Tuning a minibinder against a YceI-like protein

A phenylalanine sits on a loop of our target, with a valine beside it and a leucine just beyond. The target is a lipid/polyisoprenoid-binding YceI-like domain-containing protein from Pseudonocardiaceae, and the binder is a helical miniprotein of 94 residues. Every structure here is computed, and every effect on binding is judged from those models rather than measured.

Target sequence: MSDPATTTGTVEIPAEGGYRIDPEHSTISFVTRHVFGLAPVRGTFSLAEGHIEVAEPLSASSARATIPAASVDTRNAARDTTVRSAQYLDAENHPHIGFVSTGLSHGDGGWVLNGELTVRGVTRPLAVRVERASAGGGTLRLRASAEVDRYAFGITAMKGMTGRRLTMTLAVTAVRSPE

Starting binder: SEEEREKKIEELLAKLLKILEEMQKEHKDDKPPKFTKEEKEKLEELFDQFKEYAEDFSEENYEKKKEKFLEELEKIYSDPKKFKQFKKFFAPPE

Modelled complex:
Amino acid sequence: MSDPATTTGTVEIPAEGGYRIDPEHSTISFVTRHVFGLAPVRGTFSLAEGHIEVAEPLSASSARATIPAASVDTRNAARDTTVRSAQYLDAENHPHIGFVSTGLSHGDGGWVLNGELTVRGVTRPLAVRVERASAGGGTLRLRASAEVDRYAFGITAMKGMTGRRLTMTLAVTAVRSPE
Amino acid sequence: SEEEREKKIEELLAKLLKILEEMQKEHKDDKPPKFTKEEKEKLEELFDQFKEYAEDFSEENYEKKKEKFLEELEKIYSDPKKFKQFKKFFAPPE
């Protein structure tokens, strides 16, 4: 169990063990820039489920998550239908976006959770920067960020007119599992 | 506010679509469309309105970004399949 008085900046070290991600209190937000960078548009995805294992040493910790592809929401029904279609996410044939971590490291810029993201059946590396972490009462709260390049997943529809890079912001709540 | 910025951006996207649809009516289908001087000027005025909300503009890249905007719109506009996809993606909310 971590000493609660030991806080280094914005990241508290949680107690060892498994934590189940709480989808109702977790959000995945993004910004992308349509029209050759001229039109920033925001959206969200939901989480279906996920798990965080906090280990000793902390660098041995891991995480995984499942995101329904159909959950994309940019507050424009026509746009969201197009994003779910075969030209973009192809949610009918690839209903789940998945993340599985491969390592957690600490450097000059803080904690980075490295892993693999699978979108539309294509798996690519993704680095997730942990911006904030707080722990207490068996609850872990994280703020994290990542940049996703849709071209890396073969999603190249309407180049330039629809945004290439998505800046992701994750607010994750996870609750200690009995196991 | 961020909500006001978002609303304005959606308004500009709808205006872009409306301008292109009006041009389509004027050009008819008997040849590939190219933007006239007047059409380019109208789109450049809209580009300047978008510029107020974009993050990457500088004096150095303005002309290159404007040329790219016009060139890529012309490619989308002149391809019926791409223009149909554009209209669908940029349809107004609700």

That phenylalanine is the target's Phe36. With Val35, Leu38 and Ala39, it forms a greasy stretch facing the binder's first three helices. The binder's fourth helix reaches target Met158 and Met161, while binder glutamates pair with target Arg33, Arg75 and Arg79. Each round mutates the parent, meaning the best design so far, and is compared with it. Mutations are always in the binder.

What do Glu10Arg, Phe50Ala and Glu55His do together? Prediction: the variant binds worse. Glu10 in helix 1 and Glu55 in a loop form salt bridges with target Arg79 and Arg33, and neither replacement keeps its bridge. Alanine in helix 2 still touches target Leu38 but loses Ala39. Any of these losses could contribute.

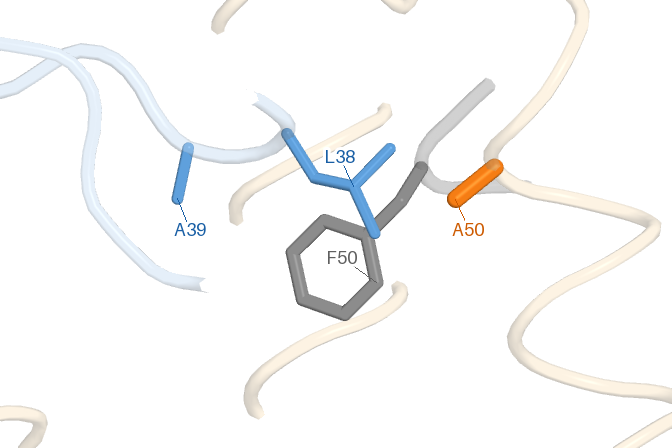
Phe50Ala near target Leu38 and Ala39, with the old side chain gray, the new one orange and target residues blue. Throughout, dashed lines are the polar contacts of just the one model drawn; the text counts only contacts that most of the models share.

How does Glu72Met fare alone? Prediction: it ranks lower. This helix 3 position keeps its contact with target Phe36 and adds Met161, while binder Phe90 loses Met161. The new methionine may be competing for that surface, so a greasier side chain is no automatic gain.

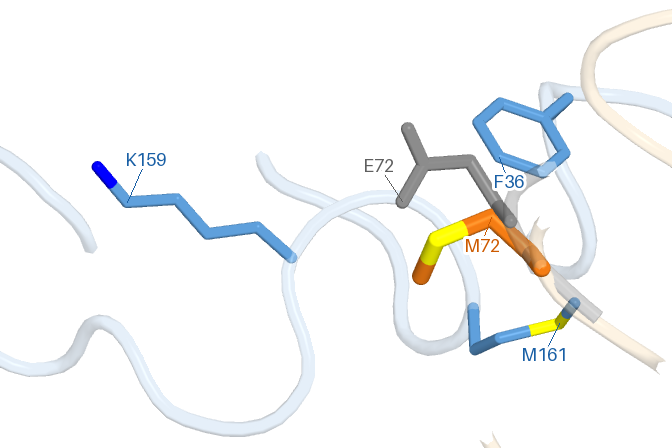
Glu72Met with target Phe36, Lys159 and Met161.

What happens with Phe90Tyr, which adds one hydroxyl in helix 4? Prediction: binding is worse. The phenylalanine nestles among target His34, Val35, Met161 and Thr162. Tyrosine hydrogen bonds to His34 and the Met161 backbone but gives up Val35 and Thr162. The new bonds apparently do not repay the lost packing.

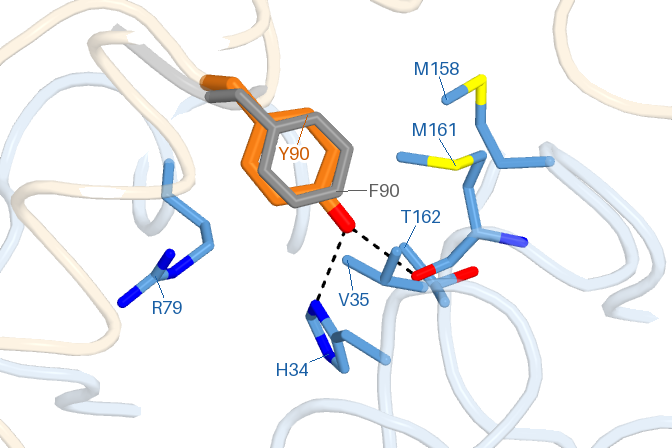
Phe90Tyr among target His34, Val35, Met161 and Thr162.

What about Glu2Leu, Phe50Tyr and Ile76Ala? Prediction: the trio is severely damaging. In the parent, these positions touch the target at Arg42, at Leu38 and Ala39, and at Met161, respectively. The variant has no reliable placement on the target, so contacts cannot tell us which mutation matters.

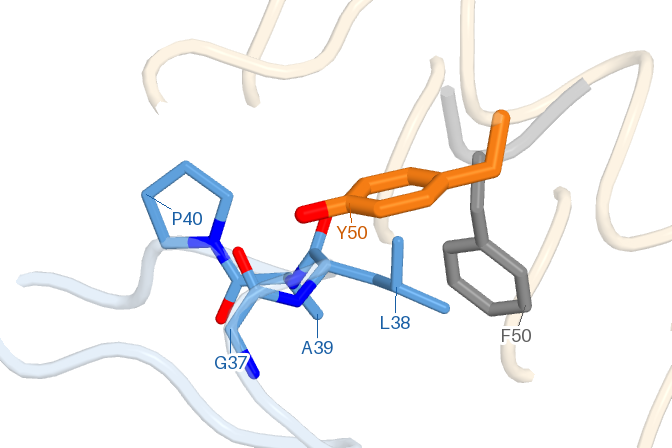
Phe50Tyr near target Leu38, Ala39 and Pro40, with the variant laid onto the parent's pose.

Where do Glu10Gln, Phe69Val and Glu72Val lead? Prediction: to a lower rank. Neutral glutamine cannot keep the salt bridge to target Arg79. In helix 3, Val69 touches target Phe36 instead of Val35 and Leu38, and Val72 adds Met161. Lost charge pairing and the missing ring are both plausible costs.

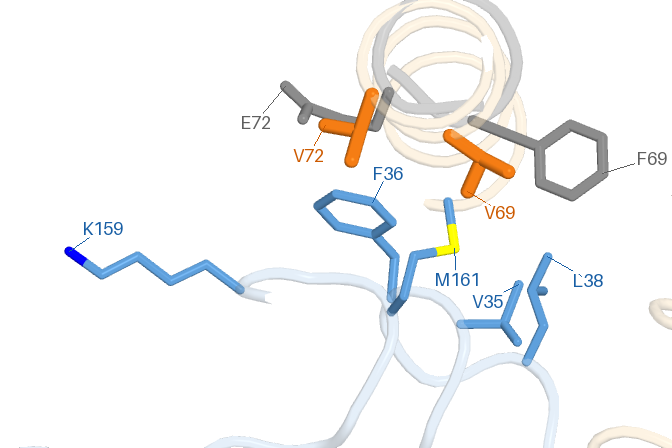
Phe69Val and Glu72Val with target Val35, Phe36, Leu38 and Met161.

What does Phe50Val do by itself? Prediction: it binds worse. Like alanine earlier, valine keeps target Leu38 but loses Ala39. Binder Leu13 and Phe69 also slip off that patch. This single mutation suggests that the large ring both covers the patch and supports its neighbours.

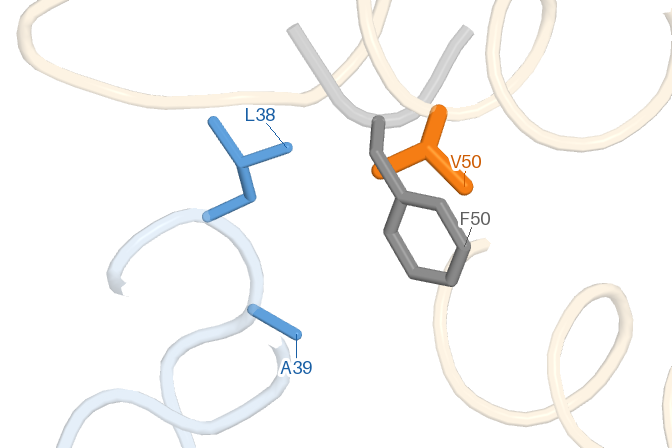
Phe50Val beside target Leu38 and Ala39.

How do Ile76Val, Lys82Ile and Ala91Phe combine? Prediction: they rank far lower. In the parent, Ile76 rests on target Met161, Lys82 grazes Met158, and the backbone of Ala91 hydrogen bonds to target Asn76. No trustworthy complex emerges for the variant, leaving the cause open.

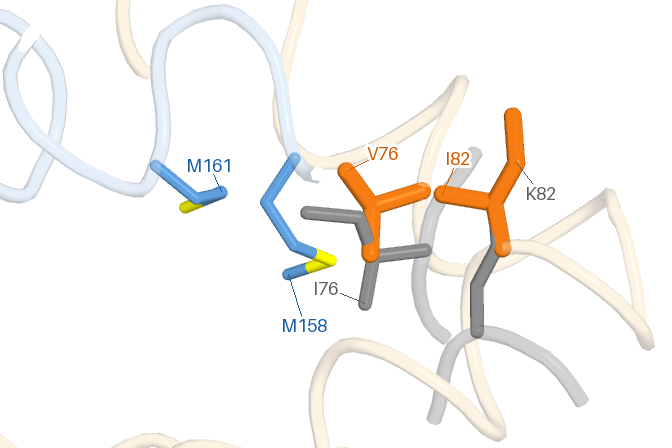
Ile76Val and Lys82Ile near target Met158 and Met161.

What follows from Glu55Gln, Phe57Leu and Leu73Tyr? Prediction: much worse binding. The two loop mutations give up the salt bridge to target Arg33 and a contact with Leu38, while Tyr73 stays on Met161. The binder shifts, bringing its own Arg5 close to target Arg33, where the like charges probably repel.

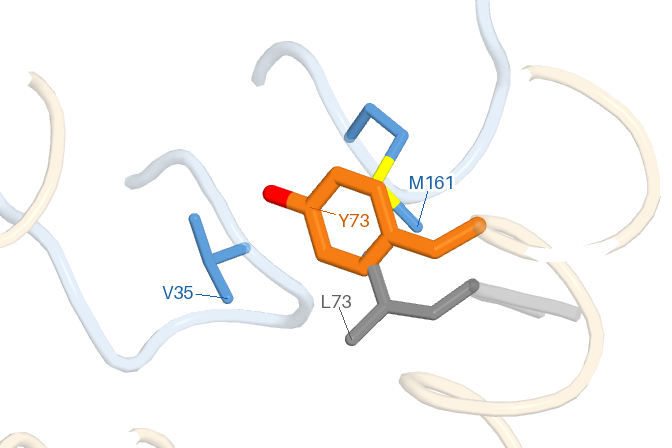
Leu73Tyr with target Val35 and Met161.

What is the effect of Ala54Leu, Lys68Ile and Phe86Thr? Prediction: a large drop in rank. In the parent, Ala54 sits against target Leu38, Lys68 brushes Phe36, and Phe86 covers Met158 and Met161. Small, polar threonine seems a poor cover for two methionines, but the variant's placement is too uncertain to check.

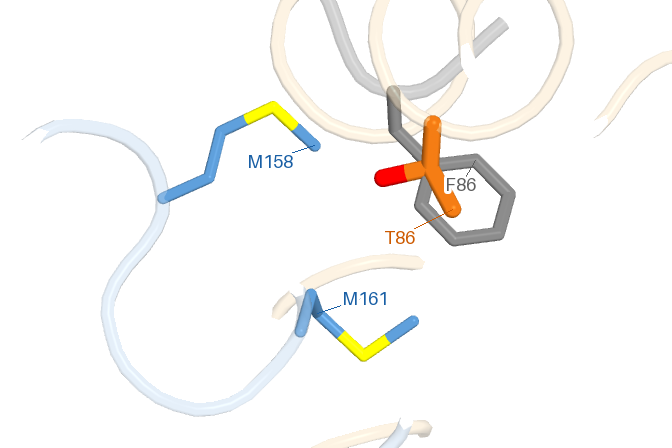
Phe86Thr near target Met158 and Met161.

How does the parent respond to Glu72Arg, Ile76Phe and Lys82Arg? Prediction: the set is damaging. Arg72 stays on target Phe36, Arg82 finds no lasting partner, and Phe76 reaches Met158 as well as Met161. However, binder Leu73 loses Met161, Phe50 loses Ala39, and Glu6 loses its bridge to Arg75. The extra bulk may disturb the wider fit.

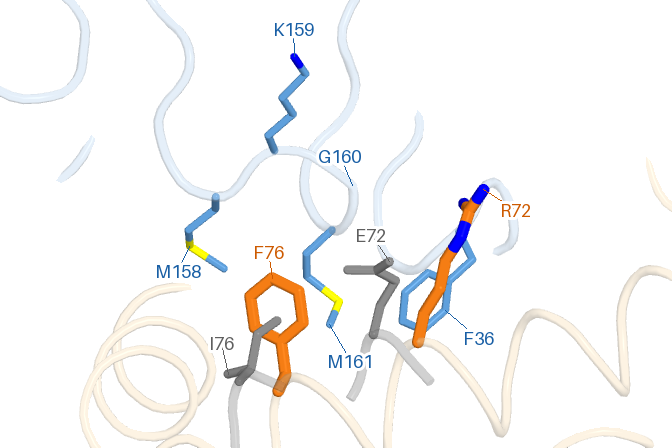
Ile76Phe and Glu72Arg with target Phe36, Met158 and Met161.

What comes of Leu13Gln, Ala54Lys and Glu55Met? Prediction: the variant binds far worse. The mutations put polar side chains where the parent touches nonpolar target Ala39 and Leu38, and remove the charge paired with Arg33. That looks like a chemical mismatch, though there is no dependable structure to confirm it.

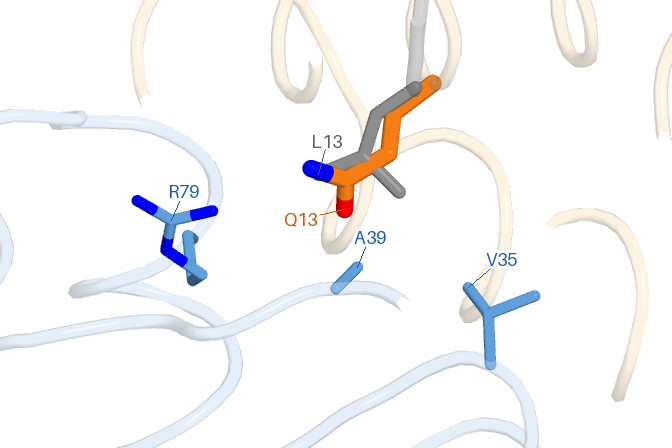
Leu13Gln near target Val35, Ala39 and Arg79.

What about three conservative mutations, Phe50Leu, Glu55Asp and Glu72Asp? Prediction: together they are strongly damaging. Asp55 keeps the bridge to target Arg33, and Asp72 still touches Phe36. Leu50 holds Leu38 but loses Ala39, as the other smaller replacements do. These modest contact changes do not explain so large a fall.

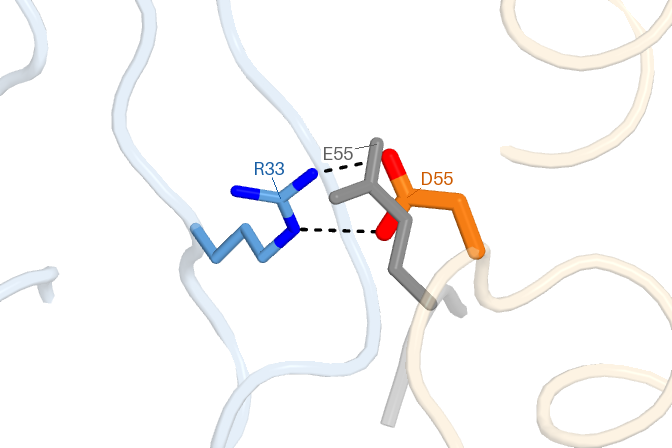
Glu55Asp with target Arg33.

What does Phe90Asn do on its own? Prediction: it ranks far lower, and the binder no longer settles convincingly on the target. A small amide replaces the ring that lies among target His34, Val35, Met161 and Thr162. Together with the tyrosine result, this suggests that the pocket prefers a nonpolar occupant.

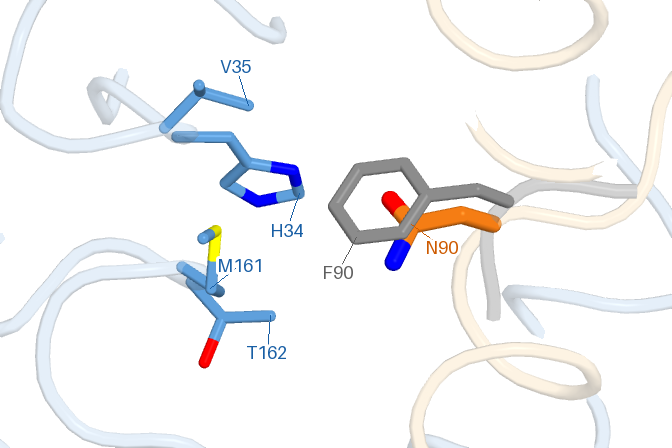
Phe90Asn among target His34, Val35, Met161 and Thr162.

How do Ala54Leu, Lys82Tyr and Pro93Glu fare? Prediction: binding is much worse. Tyr82 reaches target Met161 and Glu93, in the binder's tail, hydrogen bonds to the Ala77 backbone, but Leu54 only skims Leu38. The binder moves, and its Ile9, Leu13 and Phe47 lose target Pro40, Ala39 and Leu38, respectively. The new contacts seem to come at the expense of the original seating.

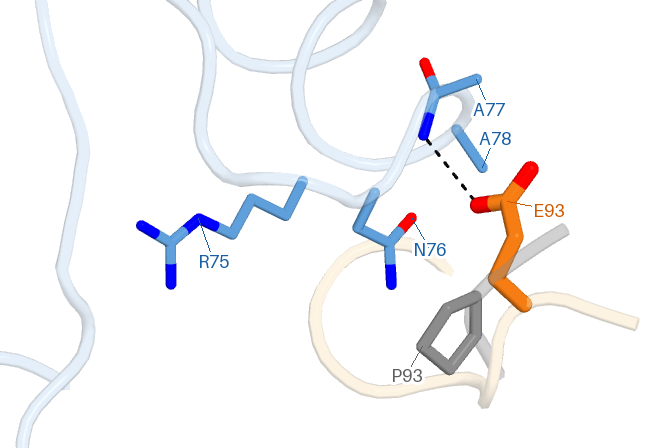
Pro93Glu with target Arg75, Asn76, Ala77 and Ala78.

What happens with Ala54Met, Lys88Glu and Phe90Leu? Prediction: they are tolerated, ranking about level with the parent, which stays in place. In a shifted pose, Met54 adds target Phe36 to its Leu38 contact, while Leu90 keeps only Val35. The old lysine hardly meets the target, whereas Glu88 touches Ala78 and hydrogen bonds to Thr82 and, through its backbone, Arg79. Gains and losses may cancel.

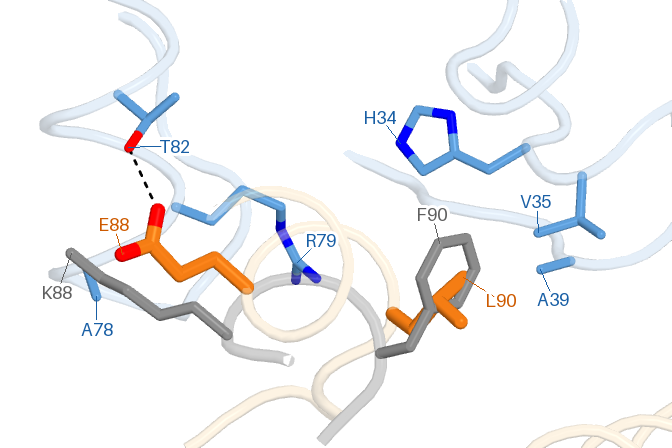
Phe90Leu and Lys88Glu near target Val35, Ala78, Arg79 and Thr82, with the old binder laid onto the new pose.

What does Lys88Asn do alone? Prediction: it binds better, and becomes the new parent. Like lysine, this helix 4 asparagine only brushes target Ala78 and Thr82, though it now grazes Arg79 too. Elsewhere, binder Phe47 and Phe50 gain target Val35, while some contacts, including Glu55's salt bridge, disappear. Removing a positive charge near Arg79 may help, but the direct contacts explain little.

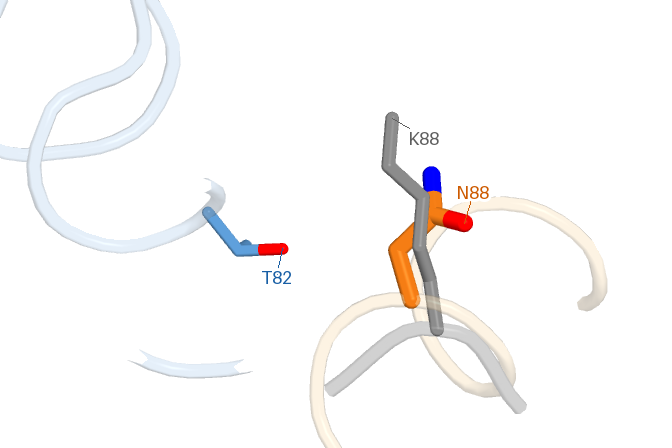
Lys88Asn beside target Thr82.

With Asn88 in place, what do Glu2Asp, Glu6Gln and Lys68Met bring? Prediction: a higher rank, so all three carry forward. Helix 1 gives up the salt bridges that this parent makes from Glu2 to target Arg42 and from Glu6 to Arg75. Gln6 instead touches Val41 and hydrogen bonds to the Arg42 backbone, and Glu55 regains its bridge to Arg33. Met68 offers target Phe36 an uncharged partner, a plausible benefit that this round cannot isolate.

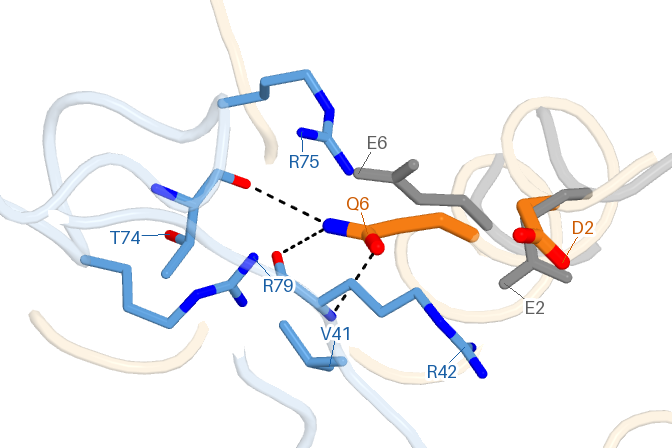
Glu6Gln and Glu2Asp with target Val41, Arg42 and Arg75.

What do Gln6Glu, Gln85Met and Glu94Asn do to this parent? Prediction: they are advantageous, and are kept. Glu6 restores the bridge to target Arg75. In helix 4, Gln85 only grazes target Gln87 and Met158, whereas methionine lies against both, plus Thr82 and Ala157. Position 94 has no steady contact either way. Fuller packing and the restored charge pair could both contribute.

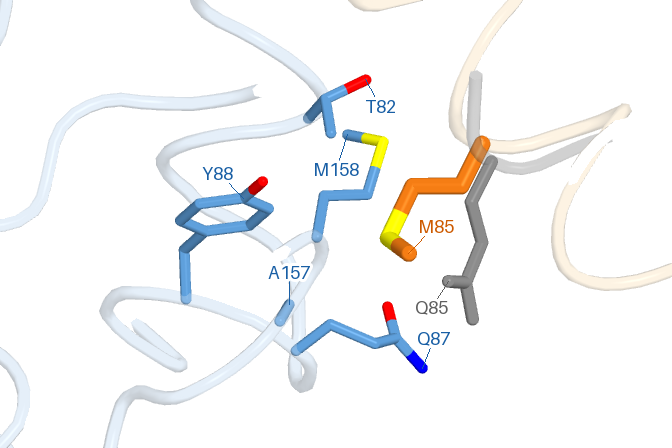
Gln85Met with target Thr82, Gln87, Ala157 and Met158.

This is the best design overall. It carries Glu2Asp, Lys68Met, Gln85Met, Lys88Asn and Glu94Asn, ranks far higher than the start, and has a confidently predicted interface.

Final binder: SDEEREKKIEELLAKLLKILEEMQKEHKDDKPPKFTKEEKEKLEELFDQFKEYAEDFSEENYEKKKEMFLEELEKIYSDPKKFKMFKNFFAPPN

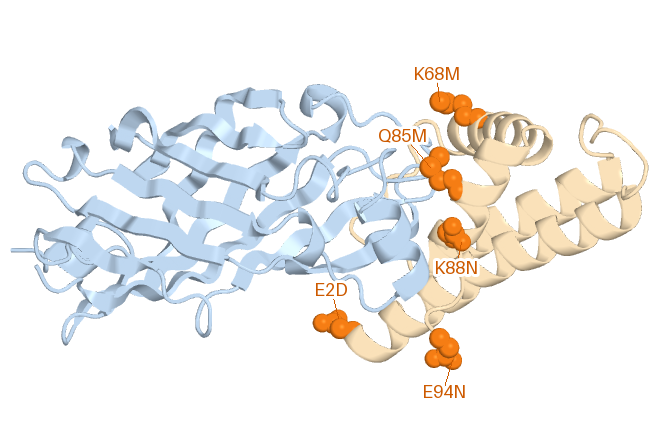
The final complex, with the target pale blue, the binder pale orange and side chains that differ from the start as orange spheres.

So what does this target want? The predictions favor broad nonpolar cover for two patches. Binder Phe47, Phe50, Ala54, Phe57, Met68 and Phe69 cover the stretch from target Val35 to Ala39. Binder Leu73, Ile76, Met85, Phe86, Phe89 and Phe90 gather around target Met158 and Met161. Single mutations support phenylalanine at positions 50 and 90, glutamate over methionine at 72, and asparagine over lysine at 88. Met68 and Met85 succeed only as parts of groups, and Phe89, though extensively packed, is never varied.

Around those patches, the predictions favor acidic partners for the target's arginines. In the final model, binder Glu6 pairs with Arg75, Glu10 with Arg79, Glu55 with Arg42 and Asp56 with Arg33, although such bridges come and go between models. The changes to avoid are shrinking Phe50, putting a polar group at position 90 and, less certainly, placing positive charge near those arginines or adding bulk that unseats neighbouring side chains.